Designing a minibinder for a bacterial transcriptional repressor

The starting design is an 84-residue minibinder whose fourth strand pairs, backbone to backbone, with a strand of the target, a transcriptional repressor from an Oscillospiraceae bacterium. Its first helix lies against a target helix. All structures and binding effects here are model predictions, not experimental findings.

Target sequence: MIQKRAAVLQVLRDSEGHLQAEEIYRRVKEKYPGIVLATVYNNLHALCEAGLIRHIPTMEGADFYDKTVTPHEHAVCSVCGRLMDADIEDFGTVLRQYTKLPILHYDLILHTVCPECNEQ

Starting binder sequence: SIVRGILNLIKYLASLFRRLGLRIRRVEIVSVIRERDKSRNIERVIILARINLKDGARIRIFIEYIASDSPRMHLEIFYEPPPQ

The two are predicted to dock like this:
């Protein structure tokens, strides 16, 4: 179990930073052919609870898992579904200032069209 | 209140979009959903908003706030081009 959990974590760490569970599963299965998707989800959950990765839920489409545990902003391509990092300066400050609400953690996802899909 | 805070944020986002050059026809609050789990002392507020642009495009805004001992906010923004 610990070997498989380490493999799940390493797949994310070797990636561009964020992946869907299905892609993590495909990459881990190359090393552990008998692994089932439920095992991957259990290990992702444990890694999230340990604070080693972050779960990024989406309203539409598949959720992402991110090796970067600090809050930051993302964009999702509405054509291909690829998650991209976005950098919106001081967005957490904006949220707290305009809502006057306590906010320990936040997520922002911008749905757009990535450069590759926009060339089509 | 939670709802008022989120509405203030939506107002700010609309003003930001105007400064970025978007021509806004109207801002609508589509729904407000409040759910409370009294046993865990958790309140969840979901607000859906729509910004209608003059060219027929729309921006959908989804905001979820969870009031708890670890308060968190999740936002998603969708650009919808004008109908064909």
């Amino acid at each position: 179990m610990i070997q498989k959990r380490a493999a799940v974590l390493q797949v994310l760490r070797d990636s561009e930073g964020h992946l869907q569970a299905e892609e993590i599963y495909r990459r881990v299965k190359e090393k552990y052919p008998g692994i089932v998707l439920a095992t991957v989800y259990n290990n992702l959950h444990a890694l999230c609870e340990a604070g080693l990765i972050r779960h990024i839920p989406t309203m539409e489409g598949a959720d992402f898992y991110d090796k970067t545990v600090t809050p930051h902003e993302h964009a999702v391509c509405s054509v291909c579904g690829r998650l991209m990092d976005a950098d919106i300066e001081d967005f957490g400050t904006v949220l707290r200032q305009y809502t006057k609400l306590p906010i320990l953690h936040y997520d922002l996802i911008l749905h757009t069209v990535c450069p590759e899909c926009n060339e089509q | 209140s939670i709802v008022r805070g989120i509405l203030n944020l939506i107002k700010y986002l609309a003003s930001l979009f105007r400064r970025l050059g978007l021509r806004i026809r109207r801002v609508e609050i589509v729904s407000v959903i409040r759910e409370r789990d009294k046993s865990r002392n958790i309140e969840r507020v979901i607000i859906l908003a729509r910004i209608n642009l003059k060219d027929g495009a729309r921006i959908r805004i989804f905001i979820e706030y969870i009031a708890s001992d670890s308060p968190r906010m999740h936002l998603e923004i969708f650009y919808e081009p004008p109908p064909q």

Binder Met73, Leu75 and Ile77 hydrogen-bond to the backbone of target His105 to His111, while binder Leu9 and Tyr12 meet the target helix around Leu95 and Tyr98. Each candidate mutates the working design, initially this starting binder, and its mutations carry forward only if it is predicted to be better.

What happens with p.Met73Pro, p.Leu75Tyr, p.Phe78Lys and p.Pro82Ile? Predicted affinity is far lower, and no reliable pose emerges. Binder Met73 normally lies against target Leu95 and Ile103. Proline lacks the backbone NH used in strand pairing, a plausible cause, though four changes share the result.

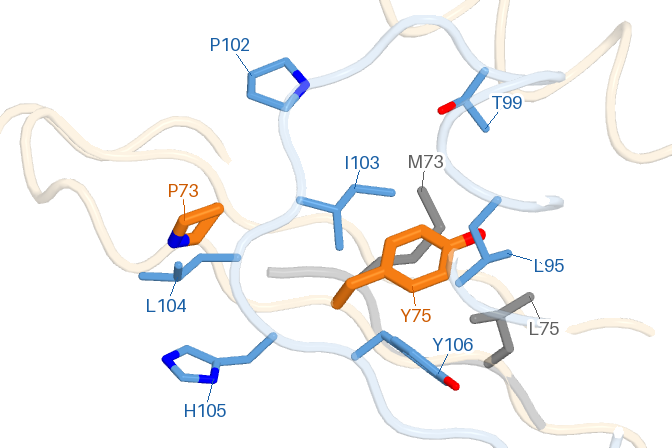
Mutations p.Leu75Tyr and p.Met73Pro overlaid on the earlier pose near target Leu95 and Ile103, with old side chains gray, new ones orange and target residues blue. Dashes in these pictures mark polar contacts in a single prediction; a bond that most other predictions lack is treated as absent in the text.

How do p.Asn8Met, p.Tyr12Phe and p.Arg72Lys fare? Predicted affinity is essentially unchanged. In the binder helix, position 8 still grazes target Tyr98, and Phe12 covers target Val94 and Tyr98 without needing a hydroxyl. Binder Lys72 keeps arginine's contact with target His105.

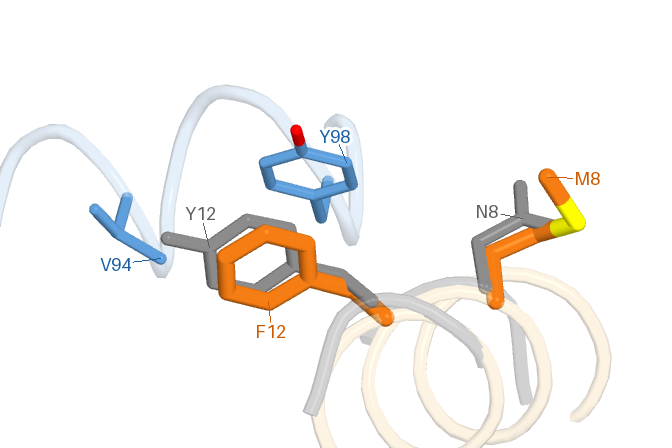
Mutations p.Tyr12Phe and p.Asn8Met beside target Val94 and Tyr98.

What about p.Arg72Lys, p.Leu75Phe and p.Phe78Ser, all in the pairing strand? They are predicted to weaken binding. Binder Phe75 trades target Leu95 for Leu108, and the small Ser78 keeps target His111 but loses Met59 and Glu60. Either change in packing could be responsible.

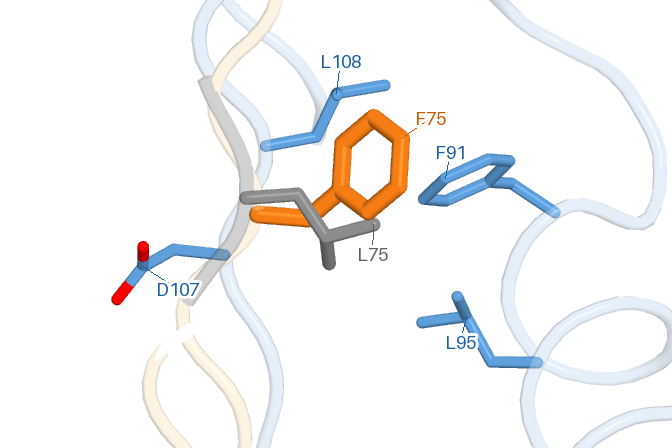
Mutation p.Leu75Phe among target Phe91, Leu95 and Leu108.

Where do p.Ser1Trp, p.Leu9Ile, p.Tyr12Phe and p.Tyr65Phe lead? The calculation disfavors them. Binder Trp1 reaches target Leu101 and Ile9 adds target Tyr98, while Phe65, in the third strand, gains target Ile103 but loses the hydrogen bond to the Pro102 backbone. These contacts do not clearly explain the decline.

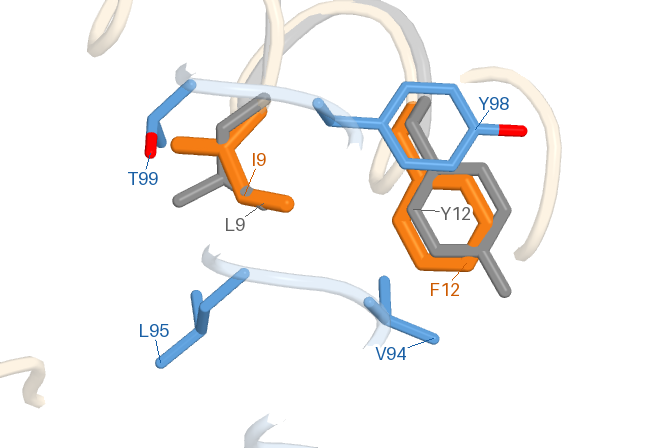
Mutations p.Leu9Ile and p.Tyr12Phe facing target Val94, Leu95, Tyr98 and Thr99.

What follows from p.Tyr12Ser, p.Phe62Tyr and p.Tyr65Phe? Predicted binding holds about level. Binder Ser12 gives up target Val94, and Tyr62 stays on target Met59. The hydrogen bond from position 65 disappears again, suggesting that its loss alone does not account for the previous result.

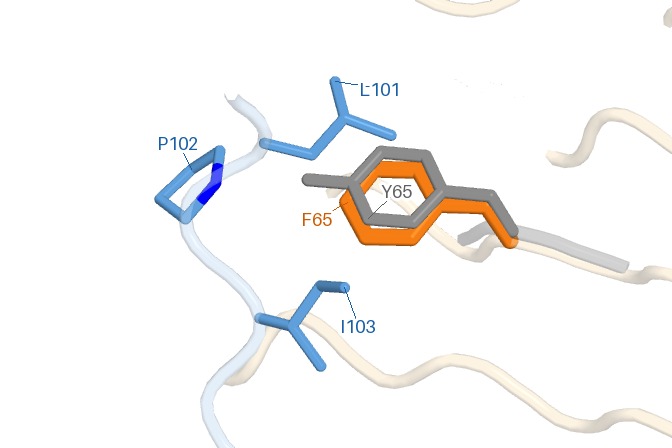
Mutation p.Tyr65Phe near target Leu101, Pro102 and Ile103.

How does the model treat p.Ile2Leu, p.Phe62Tyr and p.Leu75Met? It predicts little change in affinity. Binder Leu2 eases away from target Leu101. Met75 exchanges target Leu95 for Leu108, as phenylalanine did, so that exchange need not be costly in itself.

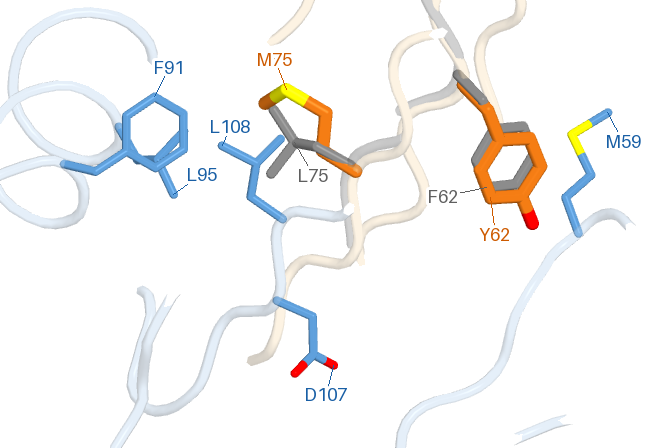
Mutations p.Leu75Met and p.Phe62Tyr with target Met59, Phe91, Leu95 and Leu108.

What do the basic side chains of p.Asn8Lys, p.His74Arg and p.Glu76Lys do? They are predicted to impair binding. Binder Arg74 forms a salt bridge with target Asp107 but leaves Pro57 and Ile109. Lys76 loses glutamate's hydrogen bonds to target His111 and the Met59 backbone, and binder Arg60 parts from target Glu60. These losses apparently outweigh the gains, which include new contacts beyond the binder strand's end.

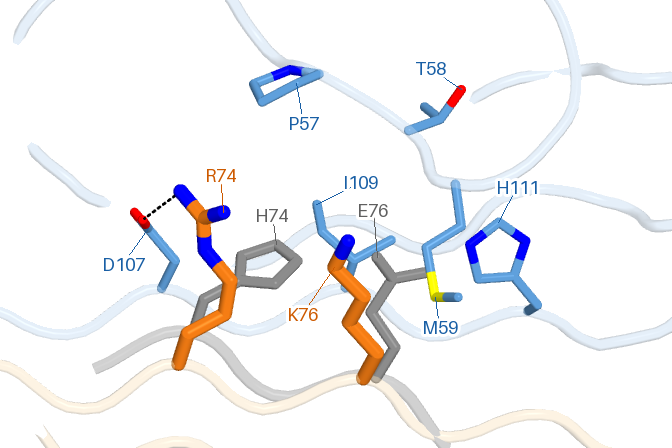
Mutations p.Glu76Lys and p.His74Arg near target Met59, Asp107, Ile109 and His111.

What is the effect of p.Leu9Pro, p.Leu48Ile and p.Arg72Lys? The calculation is largely indifferent. Proline usually strains a helix, yet binder Pro9 retains target Leu95 and Thr99 and adds Tyr98. Binder positions 48 and 72 now make little or no contact.

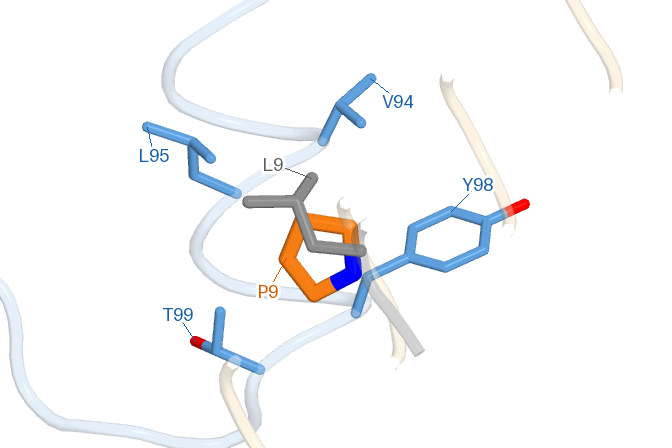
Mutation p.Leu9Pro against target Leu95, Tyr98 and Thr99.

How do p.Ser68Lys, p.His74Arg and p.Leu75Tyr compare? The modelled interface deteriorates sharply. Binder Lys68 sits in a loop clear of the target, and Arg74 keeps only target Pro57. Tyr75 puts a bulky, polar-tipped ring among target Phe91, Leu95 and Leu108, perhaps crowding binder Ile77, which loses Leu108.

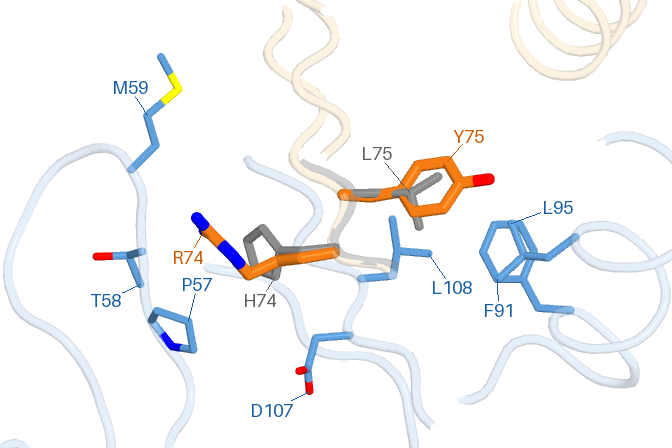
Mutations p.Leu75Tyr and p.His74Arg near target Pro57, Phe91, Leu95 and Leu108.

What comes of p.Arg72Tyr, p.His74Trp, p.Glu76Asn and p.Phe78Tyr? Predicted affinity is higher, and this becomes the working design. Binder Tyr72 extends from target His105 to Tyr106 and Asp107, hydrogen-bonding to the latter. Trp74 leaves target Ile109 but spreads over Pro57, Thr58 and Met59, and Asn76 preserves the hydrogen bond to target His111. Broader aromatic coverage may offset the loss of binder Arg60's salt bridge and Tyr78's retreat to target His111 alone.

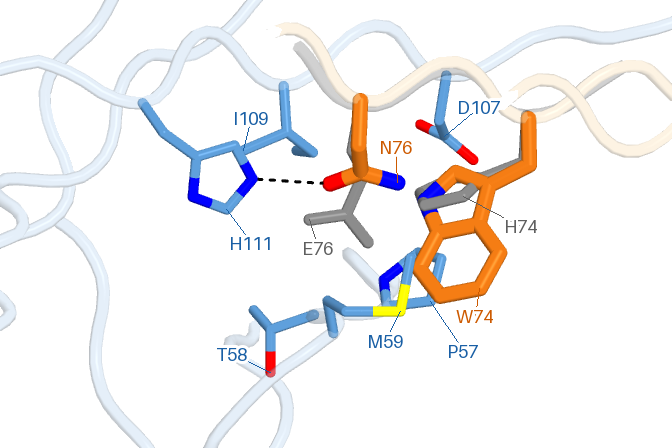
Mutations p.Glu76Asn and p.His74Trp beside target Pro57, Thr58, Met59, Asp107 and His111.

What changes with p.Gly5His, p.Leu9Trp and p.Tyr78Phe? They are predicted to strengthen binding, and all three join the working design. Binder His5 meets target Leu101 and hydrogen-bonds to the Thr99 backbone, where glycine hardly reached. Trp9 adds target Phe91, Val94 and Tyr98 to leucine's contacts, and Phe78 regains target Met59. The larger helix side chains probably fill open hydrophobic space, though none is tested alone.

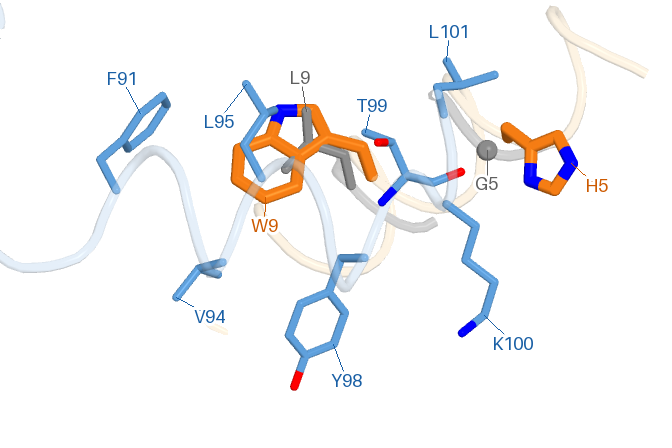
Mutations p.Leu9Trp and p.Gly5His along target Phe91, Val94, Leu95, Tyr98, Thr99 and Leu101.

How do p.Phe62Leu, p.Tyr65Phe, p.Met73Ser and p.Ile77Gln perform? The calculation strongly disfavors them and cannot place the binder with confidence. Binder Met73 had covered target Leu95 and Ile103, and Ile77 target Leu108 and Leu110. Polar replacements would be expected to suit these greasy surfaces poorly.

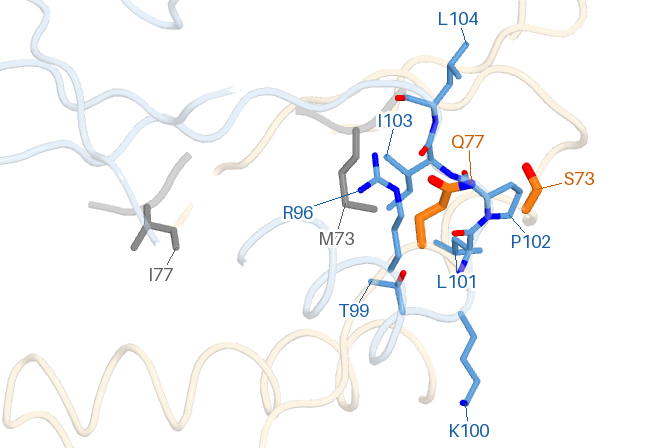
Mutations p.Ile77Gln and p.Met73Ser overlaid on the earlier pose, with target Thr99, Leu101 and Ile103.

What about p.Tyr72Arg, p.Met73Ile, p.Leu75Val and p.Ile77Thr? Predicted affinity falls steeply, leaving the pose uncertain. Beta-branched residues generally suit strands, but these shorter side chains may not reach target Phe91, Leu95 and Leu110. The ring at binder position 72 is also gone.

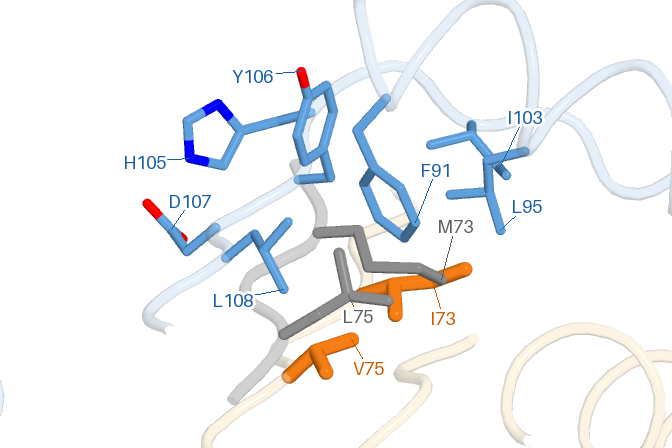
Mutations p.Met73Ile and p.Leu75Val near target Phe91, Leu95, Ile103 and Leu108.

What results from p.Tyr72Trp, p.Leu75Met and p.Phe78Leu? The modelled interface deteriorates. Binder Trp72 adds target Pro57 while Trp74 loses target Asp107, and Met75 keeps leucine's partners. Leu78 swaps target Met59 for Glu60. The lost contacts may matter, but no single cause stands out.

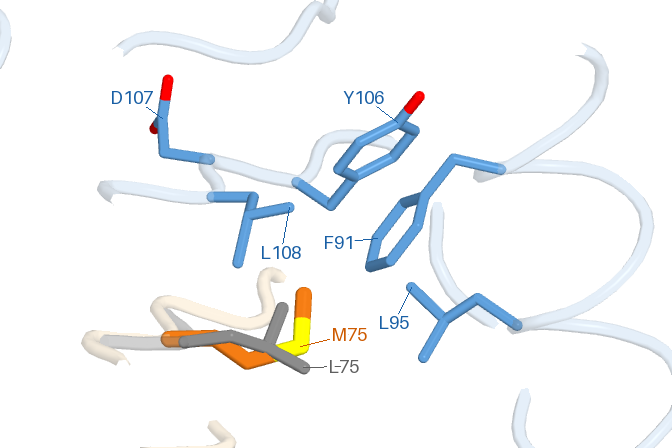
Mutation p.Leu75Met among target Phe91, Leu95, Tyr106 and Leu108.

Where do p.Asn8Tyr, p.Trp9Tyr, p.Phe62Ile and p.Phe78Arg leave the design? Predicted affinity is lower. Binder Tyr8 gains contact with target Tyr98, but the smaller ring of Tyr9 misses target Phe91 and Val94. Arg78 leaves target Met59 and forms a salt bridge with Glu60, which seemingly cannot compensate for the thinner packing.

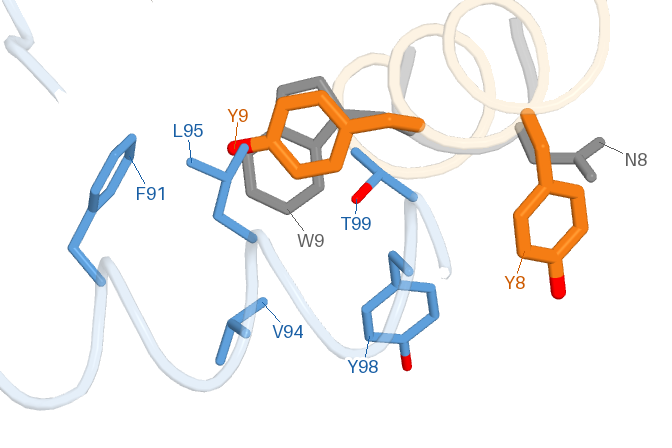
Mutations p.Trp9Tyr and p.Asn8Tyr facing target Phe91, Val94 and Tyr98.

How does the calculation judge p.Tyr65Leu, p.Ser70Asp, p.Met73Lys and p.Asn76Gln? They are predicted to impair binding severely, with no dependable pose. Binder Lys73 would bring a charge to target Leu95 and Ile103, and Leu65 removes the ring beside target Leu101. Burying that charge is a likely, though unproven, penalty.

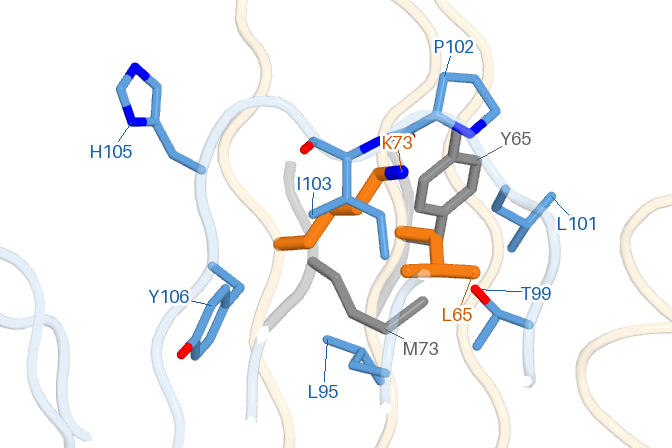
Mutations p.Met73Lys and p.Tyr65Leu overlaid on the earlier pose near target Leu95, Leu101 and Ile103.

What happens with p.Met73Val, p.Asn76Glu and p.Phe78Glu? Predicted affinity is much lower. Binder Val73 keeps methionine's partners and Glu76 still hydrogen-bonds to target His111, but Glu78 loses target Met59 and Trp74 slips off Thr58 and Met59. Two new acids near target Glu60 may be unfavorable; the contacts only partly explain so large a drop.

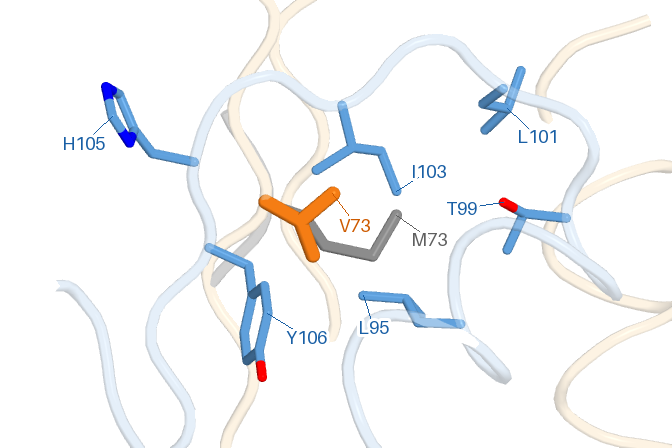
Mutation p.Met73Val beside target Leu95 and Ile103.

The best design carries p.Gly5His, p.Leu9Trp, p.Arg72Tyr, p.His74Trp and p.Glu76Asn, with Phe78 restored. Its modelled interface is confident and its predicted affinity far above the start.

Final binder sequence: SIVRHILNWIKYLASLFRRLGLRIRRVEIVSVIRERDKSRNIERVIILARINLKDGARIRIFIEYIASDSPYMWLNIFYEPPPQ

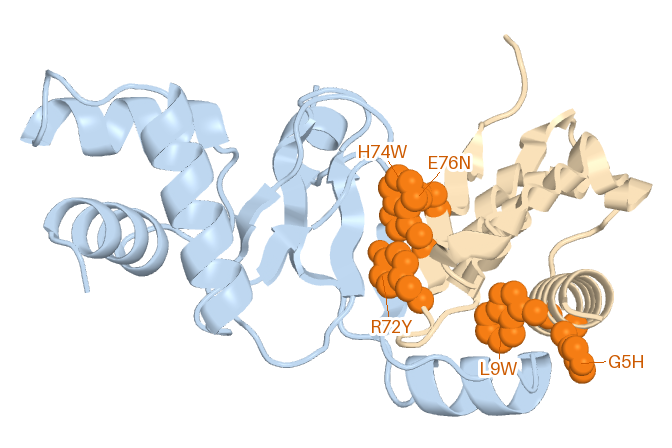
The final complex, with the target pale blue, the binder pale orange and side chains that differ from the start as orange spheres.

For this target, the predictions favor a paired strand with hydrophobic Met73, Leu75 and Ile77 facing target Phe91, Leu95, Ile103, Leu108 and Leu110. On the binder strand's other face, they favor aromatic Tyr72, Trp74 and Phe78 over target His105, the Pro57 to Met59 loop and His111, with Asn76 hydrogen-bonding to His111. In the binder helix, they favor a broad Trp9 against the target helix and His5 reaching the target Thr99 backbone. Binder positions 8, 12 and 62 appear more tolerant.

The predictions argue against replacing binder Met73 or Ile77, placing rings at 75, or trading packing for charge at 74 and 78. Because mutations always come in groups, each preference remains an inference.